A phenylalanine projects from a loop of the target, a bacterial mRNA-degrading endonuclease, beside strands that carry both nonpolar side chains and arginines. The binder facing this surface is a nanobody, numbered sequentially along its chain. Every structure and outcome here comes from computation, and none has been tested in the laboratory.

Target sequence: MVNKNNSKATAKTKKYIPEKGDFIWVEFNPTKGHEQSGYRPAIVITPYENNSVTGLAVVCPITSKVKKYIFEVAFNSTEISGAILVDQLRSIDIKNRKIKFIEKASNKTIADTVGKALALIGS

Starting nanobody: EVQLVESGGGLVQPGGSLRLSCAASDYTSSIDRMGWYRQAPGKGREFVAAIFSDGLTAYADSVKGRFTISRDNSKNTVYLQMNSLRAEDTAVYYCAASEDGWTPAAYWGQGTQVTVSS

The predicted pose of the binder on its target:
Amino acid sequence: MVNKNNSKATAKTKKYIPEKGDFIWVEFNPTKGHEQSGYRPAIVITPYENNSVTGLAVVCPITSKVKKYIFEVAFNSTEISGAILVDQLRSIDIKNRKIKFIEKASNKTIADTVGKALALIGS
Amino acid sequence: EVQLVESGGGLVQPGGSLRLSCAASDYTSSIDRMGWYRQAPGKGREFVAAIFSDGLTAYADSVKGRFTISRDNSKNTVYLQMNSLRAEDTAVYYCAASEDGWTPAAYWGQGTQVTVSS
């Protein structure tokens, strides 16, 4: 039983900390007092424990333009579809940037993404 | 250092179309995000549309389905096709660019006036 799926009692806290496997919308150009900012999709690859303590999360951006590059992970989920660009991973500030949850990635998509990230860093 | 030059603004009737262009020059590194912002008199500057070097596009809700952003990466030139124009689209339109697509735009054009009026 995963506490995120059974967190009905905690839904009222309104505090969202992204965690590994979350698809999210991330504000890419934060602006003050403006009517609307732009967002782009990404997947979170660092665990909740890291993200909550540091105020940072490592994400991979998502694009709709699939090019079948070796560090792309293609996926087709309920709310979102496209390709995860693992070679463009980066750390983002989750405390000062608007972030909105979309859905959880499948276990397969998470494993493929993390595996390719490990391949980029190590050999 | 990066220079952005907009063109294509003008006067158009409601329901009409315009195509804005913005060319970047004097760049020494790749430009990831290019986009358009607009500012009407007495209002703050608002996001209109953006396109990333990987082809991802983003639009403000107020322009979705009417405006289309496109880009020629080889020339770092961005275009905004504006269809079904309304009086509320009247504004100065600014081209903006960021070398890192995740940071605020560092380079801005001088702006081009779009006026939608009979």
């Amino acid at each position: 039983m995963v506490n995120k799926n059974n967190s009905k009692a905690t839904a009222k806290t309104k505090k969202y900390i992204p965690e590994k496997g979350d698809f999210i919308w991330v504000e890419f150009n934060p602006t003050k007092g403006h009517e609307q900012s732009g967002y782009r999709p990404a997947i979170v690859i660092t665990p909740y424990e890291n993200n909550s303590v540091t105020g940072l999360a490592v994400v991979c951006p998502i694009t709709s333009k699939v090019k079948k590059y070796i560090f792309e992970v293609a996926f087709n989920s309920t709310e979102i579809s496209g390709a995860i660009l693992v070679d463009q991973l980066r750390s983002i500030d989750i405390k000062n940037r608007k972030i909105k949850f979309i859905e959880k990635a499948s276990n397969k998509t998470i494993a493929d993404t993390v595996g390719k990230a490990l391949a980029l860093i190590g050999s | 250092e990066v220079q952005l030059v907009e063109s294509g603004g003008g006067l158009v009737q409601p329901g009409g179309s315009l195509r804005l262009s913005c060319a970047a020059s004097d760049y020494t590194s790749s430009i990831d995000r290019m986009g358009w912002y607009r500012q009407a008199p007495g209002k703050g500057r608002e996001f209109v549309a953006a396109i990333f070097s990987d082809g991802l596009t983003a639009y403000a809700d107020s322009v979705k389905g009417r405006f289309t952003i496109s880009r020629d990466n080889s020339k770092n030139t961005v275009y905004l096709q504006m269809n079904s124009l309304r009086a509320e689209d009247t504004a100065v339109y600014y081209c903006a660019a960021s070398e890192d697509g995740w940071t605020p735009a560092a380079y801005w054009g001088q702006g081009t006036q779009v006026t939608v009026s009979s």

That phenylalanine is the target's F28, surrounded at the start by the binder's R33, F47, A50, F52 and A58. The binder's D54 and D100 form salt bridges with the target's R40 and R90, respectively, and its W102 lies against the strands. Substitutions are always in the binder, and each variant is built on and compared with the running best, initially this starting design.

It is through A50R and F52V that the binder is first modified, and its predicted affinity falls sharply. Both original CDR2 residues touch the target's F28, and F52 also reaches the target's R40. The variant cannot be placed reliably. Arginine may crowd F28 and valine may leave it uncovered, but the two effects cannot be separated.

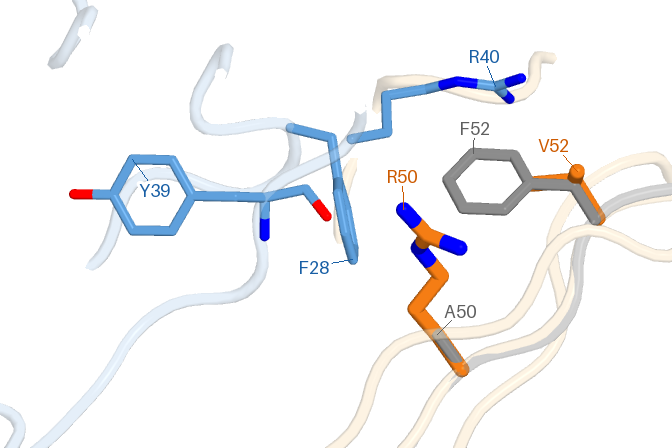
A50R and F52V laid onto the earlier pose near the target's F28, Y39 and R40, with old side chains gray, new ones orange and target residues blue. In every panel, a dashed line is a polar contact in that particular model; the discussion ignores those that don't recur across predictions.

What F52D with A105N does to predicted binding is weaken it greatly, leaving no dependable pose. A105, in CDR3, originally only grazes the target's N29. Replacing the ring of F52 with a charge beside the target's F28 is a plausible cause, though A105N may contribute.

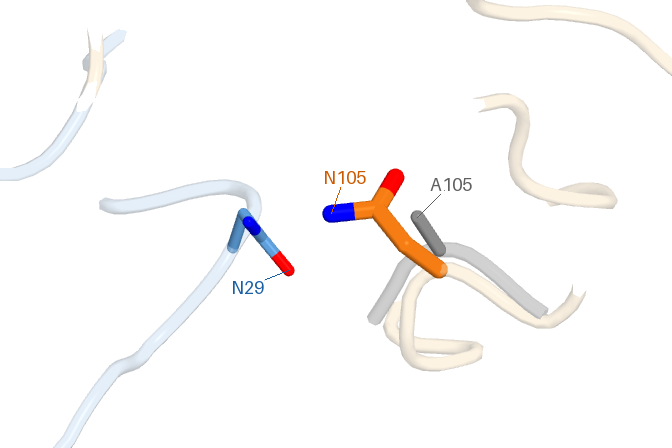
A105N laid onto the earlier pose, beside the target's N29.

The computed binding verdict for F52Y is much worse. A single added hydroxyl turns a ring that contacts the target's F28 and R40 into one with no trustworthy placement. Perhaps the ring's tip has no room or hydrogen-bond partner for it.

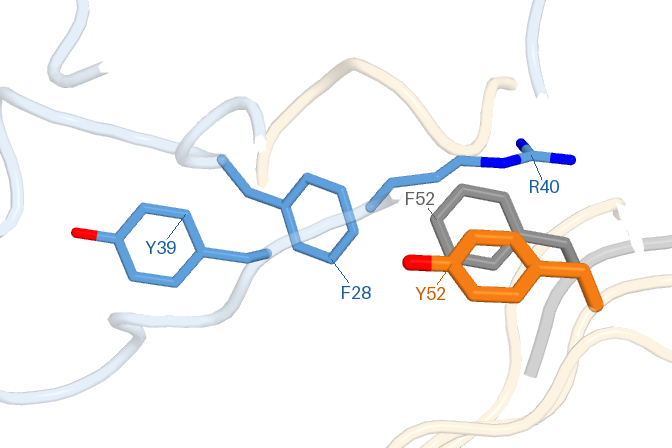
F52Y with the target's F28, Y39 and R40.

Introducing T103L and P104Y lowers predicted binding steeply. Both original CDR3 residues brush the target's N29, and T103 also skims F28. The variant's position is uncertain. Added bulk or the loss of proline's rigidity could disturb the loop carrying the binder's W102.

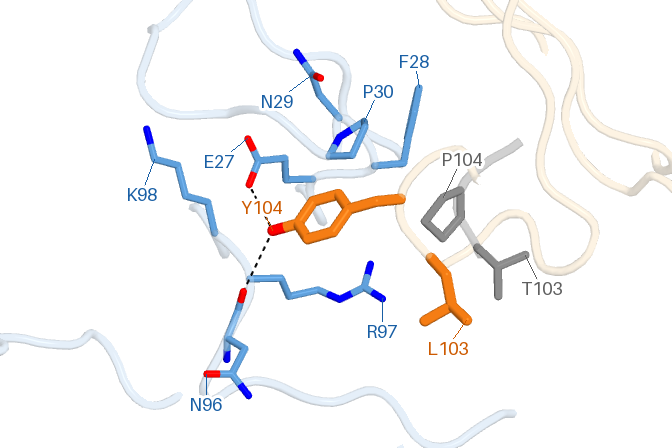
T103L and P104Y near the target's E27 to P30 and N96 to K98.

A change is made to the binder's CDR2, D54H, and the predicted outcome is a decline. D54 pairs with the target's R40 and touches L85, whereas the histidine variant has no reliable binding geometry. Mostly neutral, histidine presumably cannot replace that charge pair.

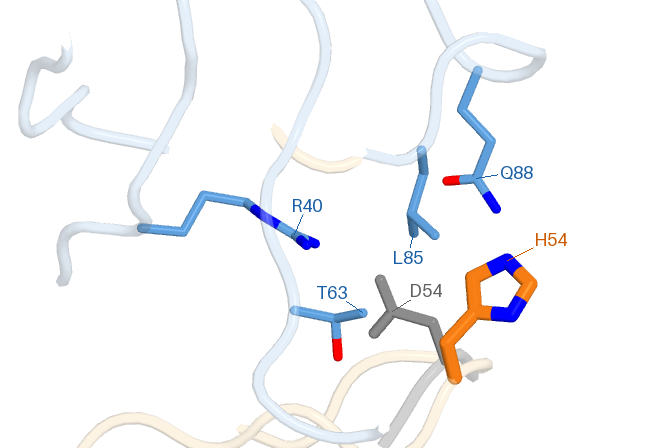
D54H laid onto the earlier pose among the target's R40, T63, L85 and Q88.

With L56I, predicted affinity holds about steady. Both side chains at this CDR2 position rest against the target's R40 and P41, so moving the branch point seems to matter little. The starting design remains the running best.

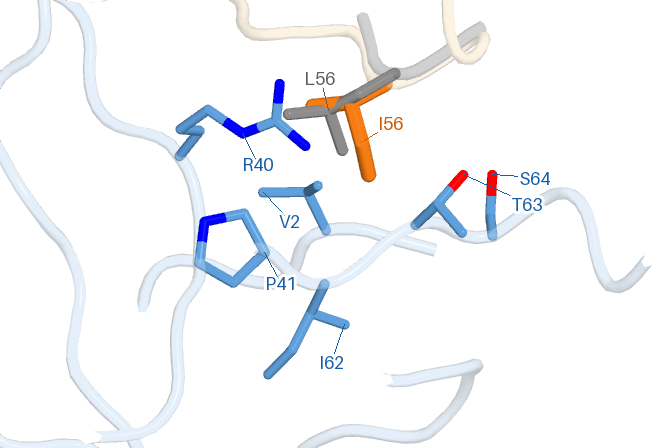
L56I near the target's R40, P41 and I62 to S64.

What A50N does to modelled binding is weaken it severely. The methyl group of A50 meets the target's F28, and with asparagine no convincing complex emerges. This lone substitution suggests that a larger, polar group fits poorly against the ring.

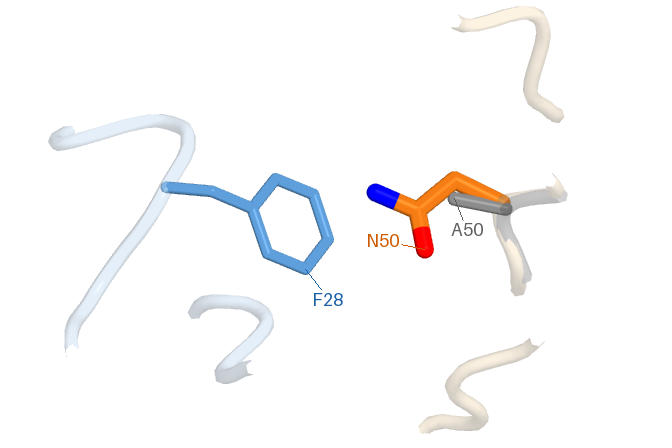
A50N laid onto the earlier pose, next to the target's F28.

For F52W with A105T, the computed verdict is roughly steady. W52 keeps the contacts with the target's F28 and R40, and T105 turns a glancing approach to N29 into hydrogen bonds, while the binder's A58 loses F28. Gains and losses may cancel, and neither substitution is kept. Since tryptophan is accommodated here, size alone probably does not explain the tyrosine result.

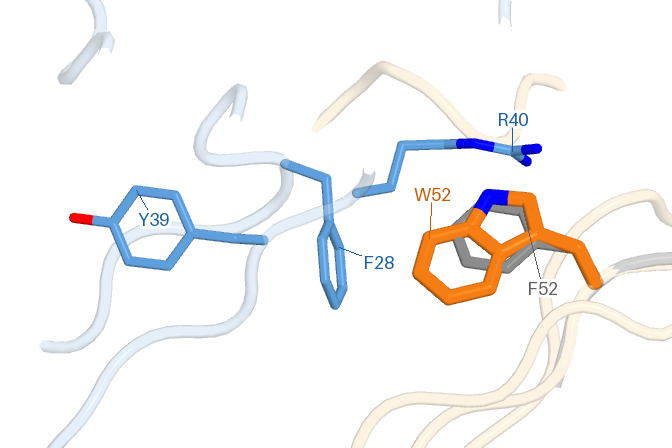
F52W with the target's F28, Y39 and R40.

Introducing G55D and G101F raises predicted binding. The glycines hardly reach the target, but D55 in CDR2 now lies against its K65, and F101 in CDR3 against its R40 and P61. The binder's Y37 and W102 also add contacts with the target's N29 and V59, respectively. An acid near lysine and a ring over proline could each help, and both enter the new running best.

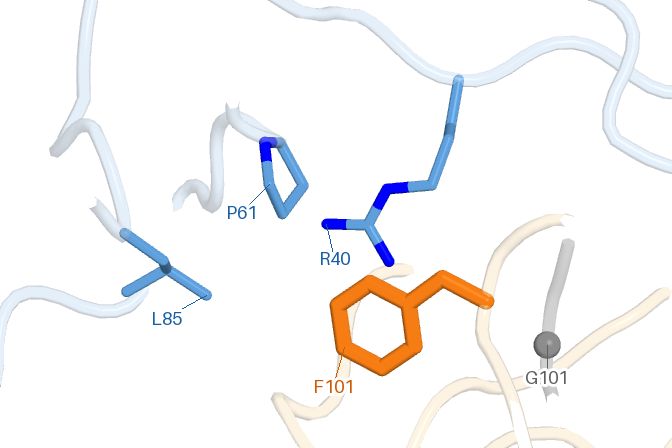
G101F with the target's R40, P61 and L85.

The binder next receives D54T, and the predicted outcome is a steep decline. In the running best, D54 hydrogen-bonds to the target's T63 as well as pairing with R40 and touching L85. With threonine, the docking becomes unreliable. As with histidine, the missing negative charge is a likely reason.

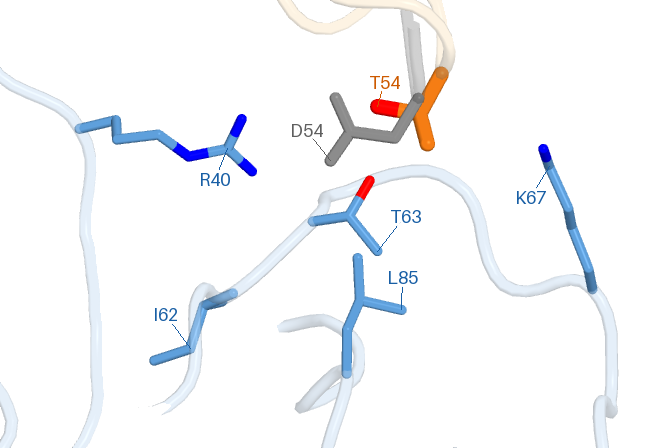
D54T laid onto the earlier pose near the target's R40, I62, T63, K67 and L85.

Through P104W the binder is modified again, and its expected affinity drops a long way. P104 now sits against the target's P30, and the tryptophan variant finds no settled pose. Like the earlier variant containing P104Y, this suggests that a large ring crowds the spot or that CDR3 depends on proline for its shape.

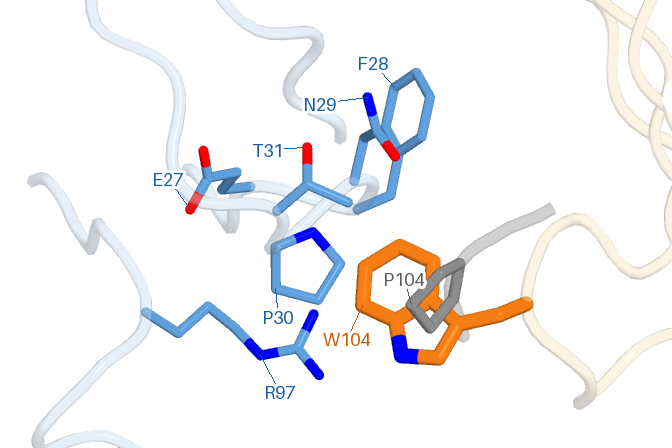
P104W laid onto the earlier pose beside the target's E27 to T31 and R97.

What L56Y with F101A does to predicted binding is strengthen it greatly, giving a new running best. Y56 retains the target's R40 and P41 and adds T63, while A101 gives up R40 and P61 and only skims F28. The binder's P104 gains the target's T31, though its Y37, D54 and D55 each lose a contact. Tyrosine's broader face may help, as may removing a bulky ring at 101, and the pair does not show which matters more.

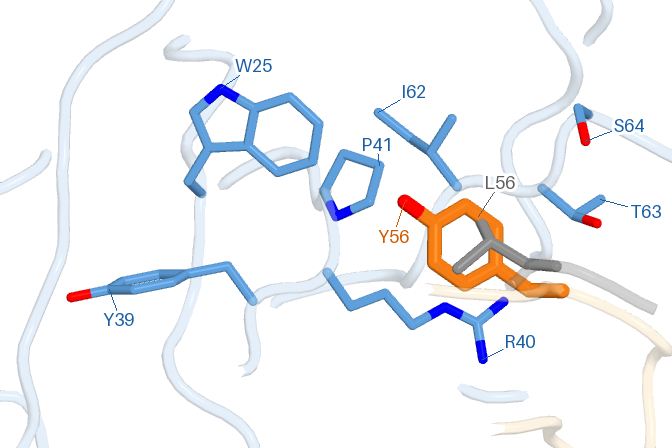
L56Y near the target's W25, Y39 to P41 and I62 to S64.

The computed verdict on Y56L with D100E is far worse, and the complex is no longer well defined. One substitution removes the ring spanning the target's R40, P41 and T63, and the other lengthens the CDR3 acid paired with R90. Leucine served in earlier designs, which casts some suspicion on glutamate, but either could be responsible.

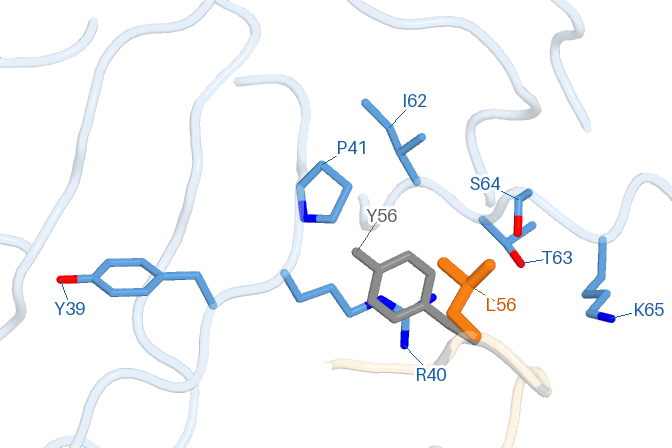
Y56L laid onto the earlier pose near the target's Y39 to P41 and I62 to K65.

Introducing W102Y lowers predicted binding. Tyrosine keeps the target's V26, F28 and R90 and the backbone hydrogen bond to R97, but exchanges R40 for I92. The binder's P104 also loses the target's P30 and T31. The larger indole probably fills this site better and helps position the loop.

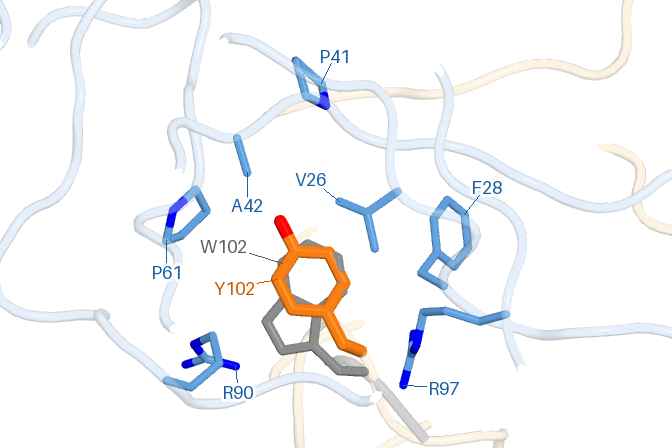
W102Y among the target's V26, F28, P41, A42, P61, R90 and R97.

A double change is made, D54E and W102F, and the modelled outcome is a decline. E54 preserves the salt bridge to the target's R40 and adds T63, while F102 keeps tryptophan's partners and adds V59, P61 and I92. Among other shifts, the binder's R33 loses its hydrogen bond to the target's F28 backbone. The contacts do not readily explain the result, a reminder that touching more residues need not mean fitting better.

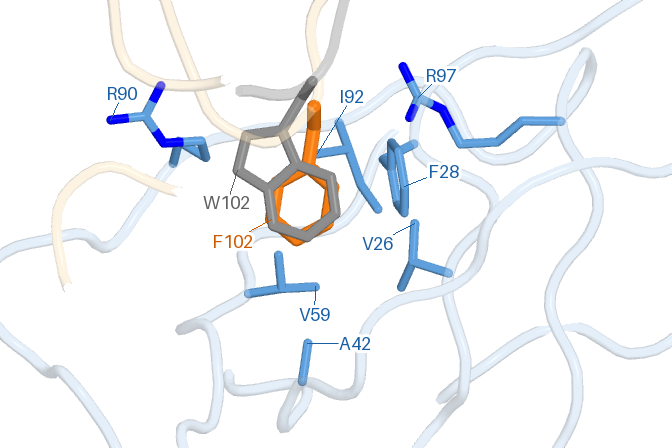
W102F among the target's V26, F28, A42, V59, R90, I92 and R97.

It is through A101I that the binder changes next, and its predicted affinity rises. Where alanine only grazes the target's F28, isoleucine reaches P61. The binder's W102 gains the target's A42 and V59 and its Y37 regains nonpolar contact with N29, although P104 loses T31. A medium-sized hydrophobic group seems to fill the gap and help seat the tryptophan. This becomes the running best.

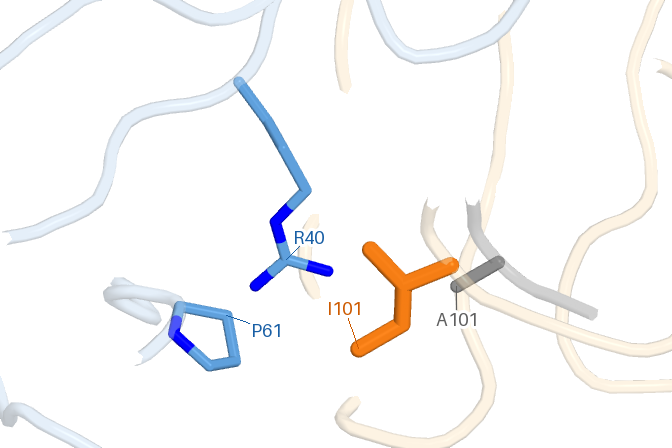
A101I with the target's R40 and P61.

What Y56N does to predicted binding is weaken it. Asparagine keeps the target's R40 and T63 and forms hydrogen bonds to S64, but lets go of P41. Elsewhere, the binder's R33 gains a hydrogen bond to the target's N29, and P104 loses P30. The new polar contacts apparently do not repay the lost ring surface, so tyrosine stays.

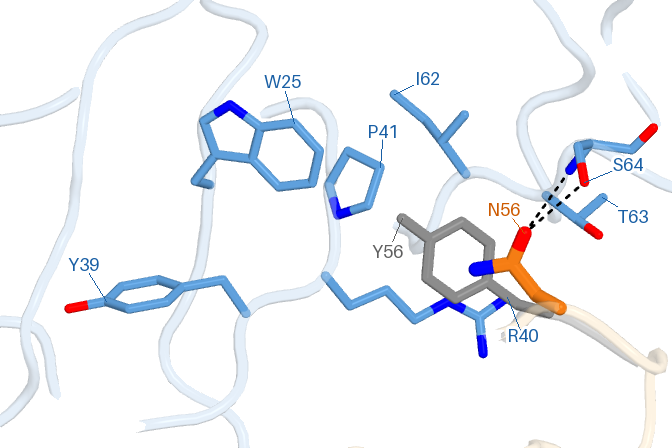
Y56N near the target's W25, Y39 to P41 and I62 to S64.

The best design overall carries G55D, L56Y and G101I relative to the start. It is predicted to bind far better, with a confidently modelled interface in which D55 now forms a salt bridge with the target's K67.

Final nanobody: EVQLVESGGGLVQPGGSLRLSCAASDYTSSIDRMGWYRQAPGKGREFVAAIFSDDYTAYADSVKGRFTISRDNSKNTVYLQMNSLRAEDTAVYYCAASEDIWTPAAYWGQGTQVTVSS

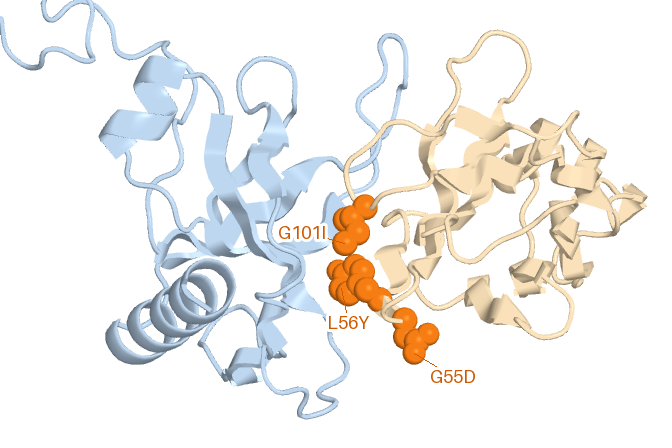
The final complex, with the target pale blue, the binder pale orange and side chains that differ from the start as orange spheres.

Against this target, the predictions favor a close, largely nonpolar enclosure for its F28, with a small alanine at binder position 50 and phenylalanine at 52, where tryptophan may also serve. They favor aspartates at binder positions 54 and 100 facing the target's R40 and R90, and possibly at 55 near its lysines, although 55 and 100 are never changed alone. The target's strands are best met by the binder's Y56 across R40, P41 and T63, its I101 against P61, and its W102 in the patch around V26, V59 and I92, with P104 resting on the target's P30. In the binder, the predictions argue against larger polar groups at 50, tyrosine at 52, loss of the acid at 54, a small polar residue at 56, smaller rings at 102 and bulky aromatics at 104.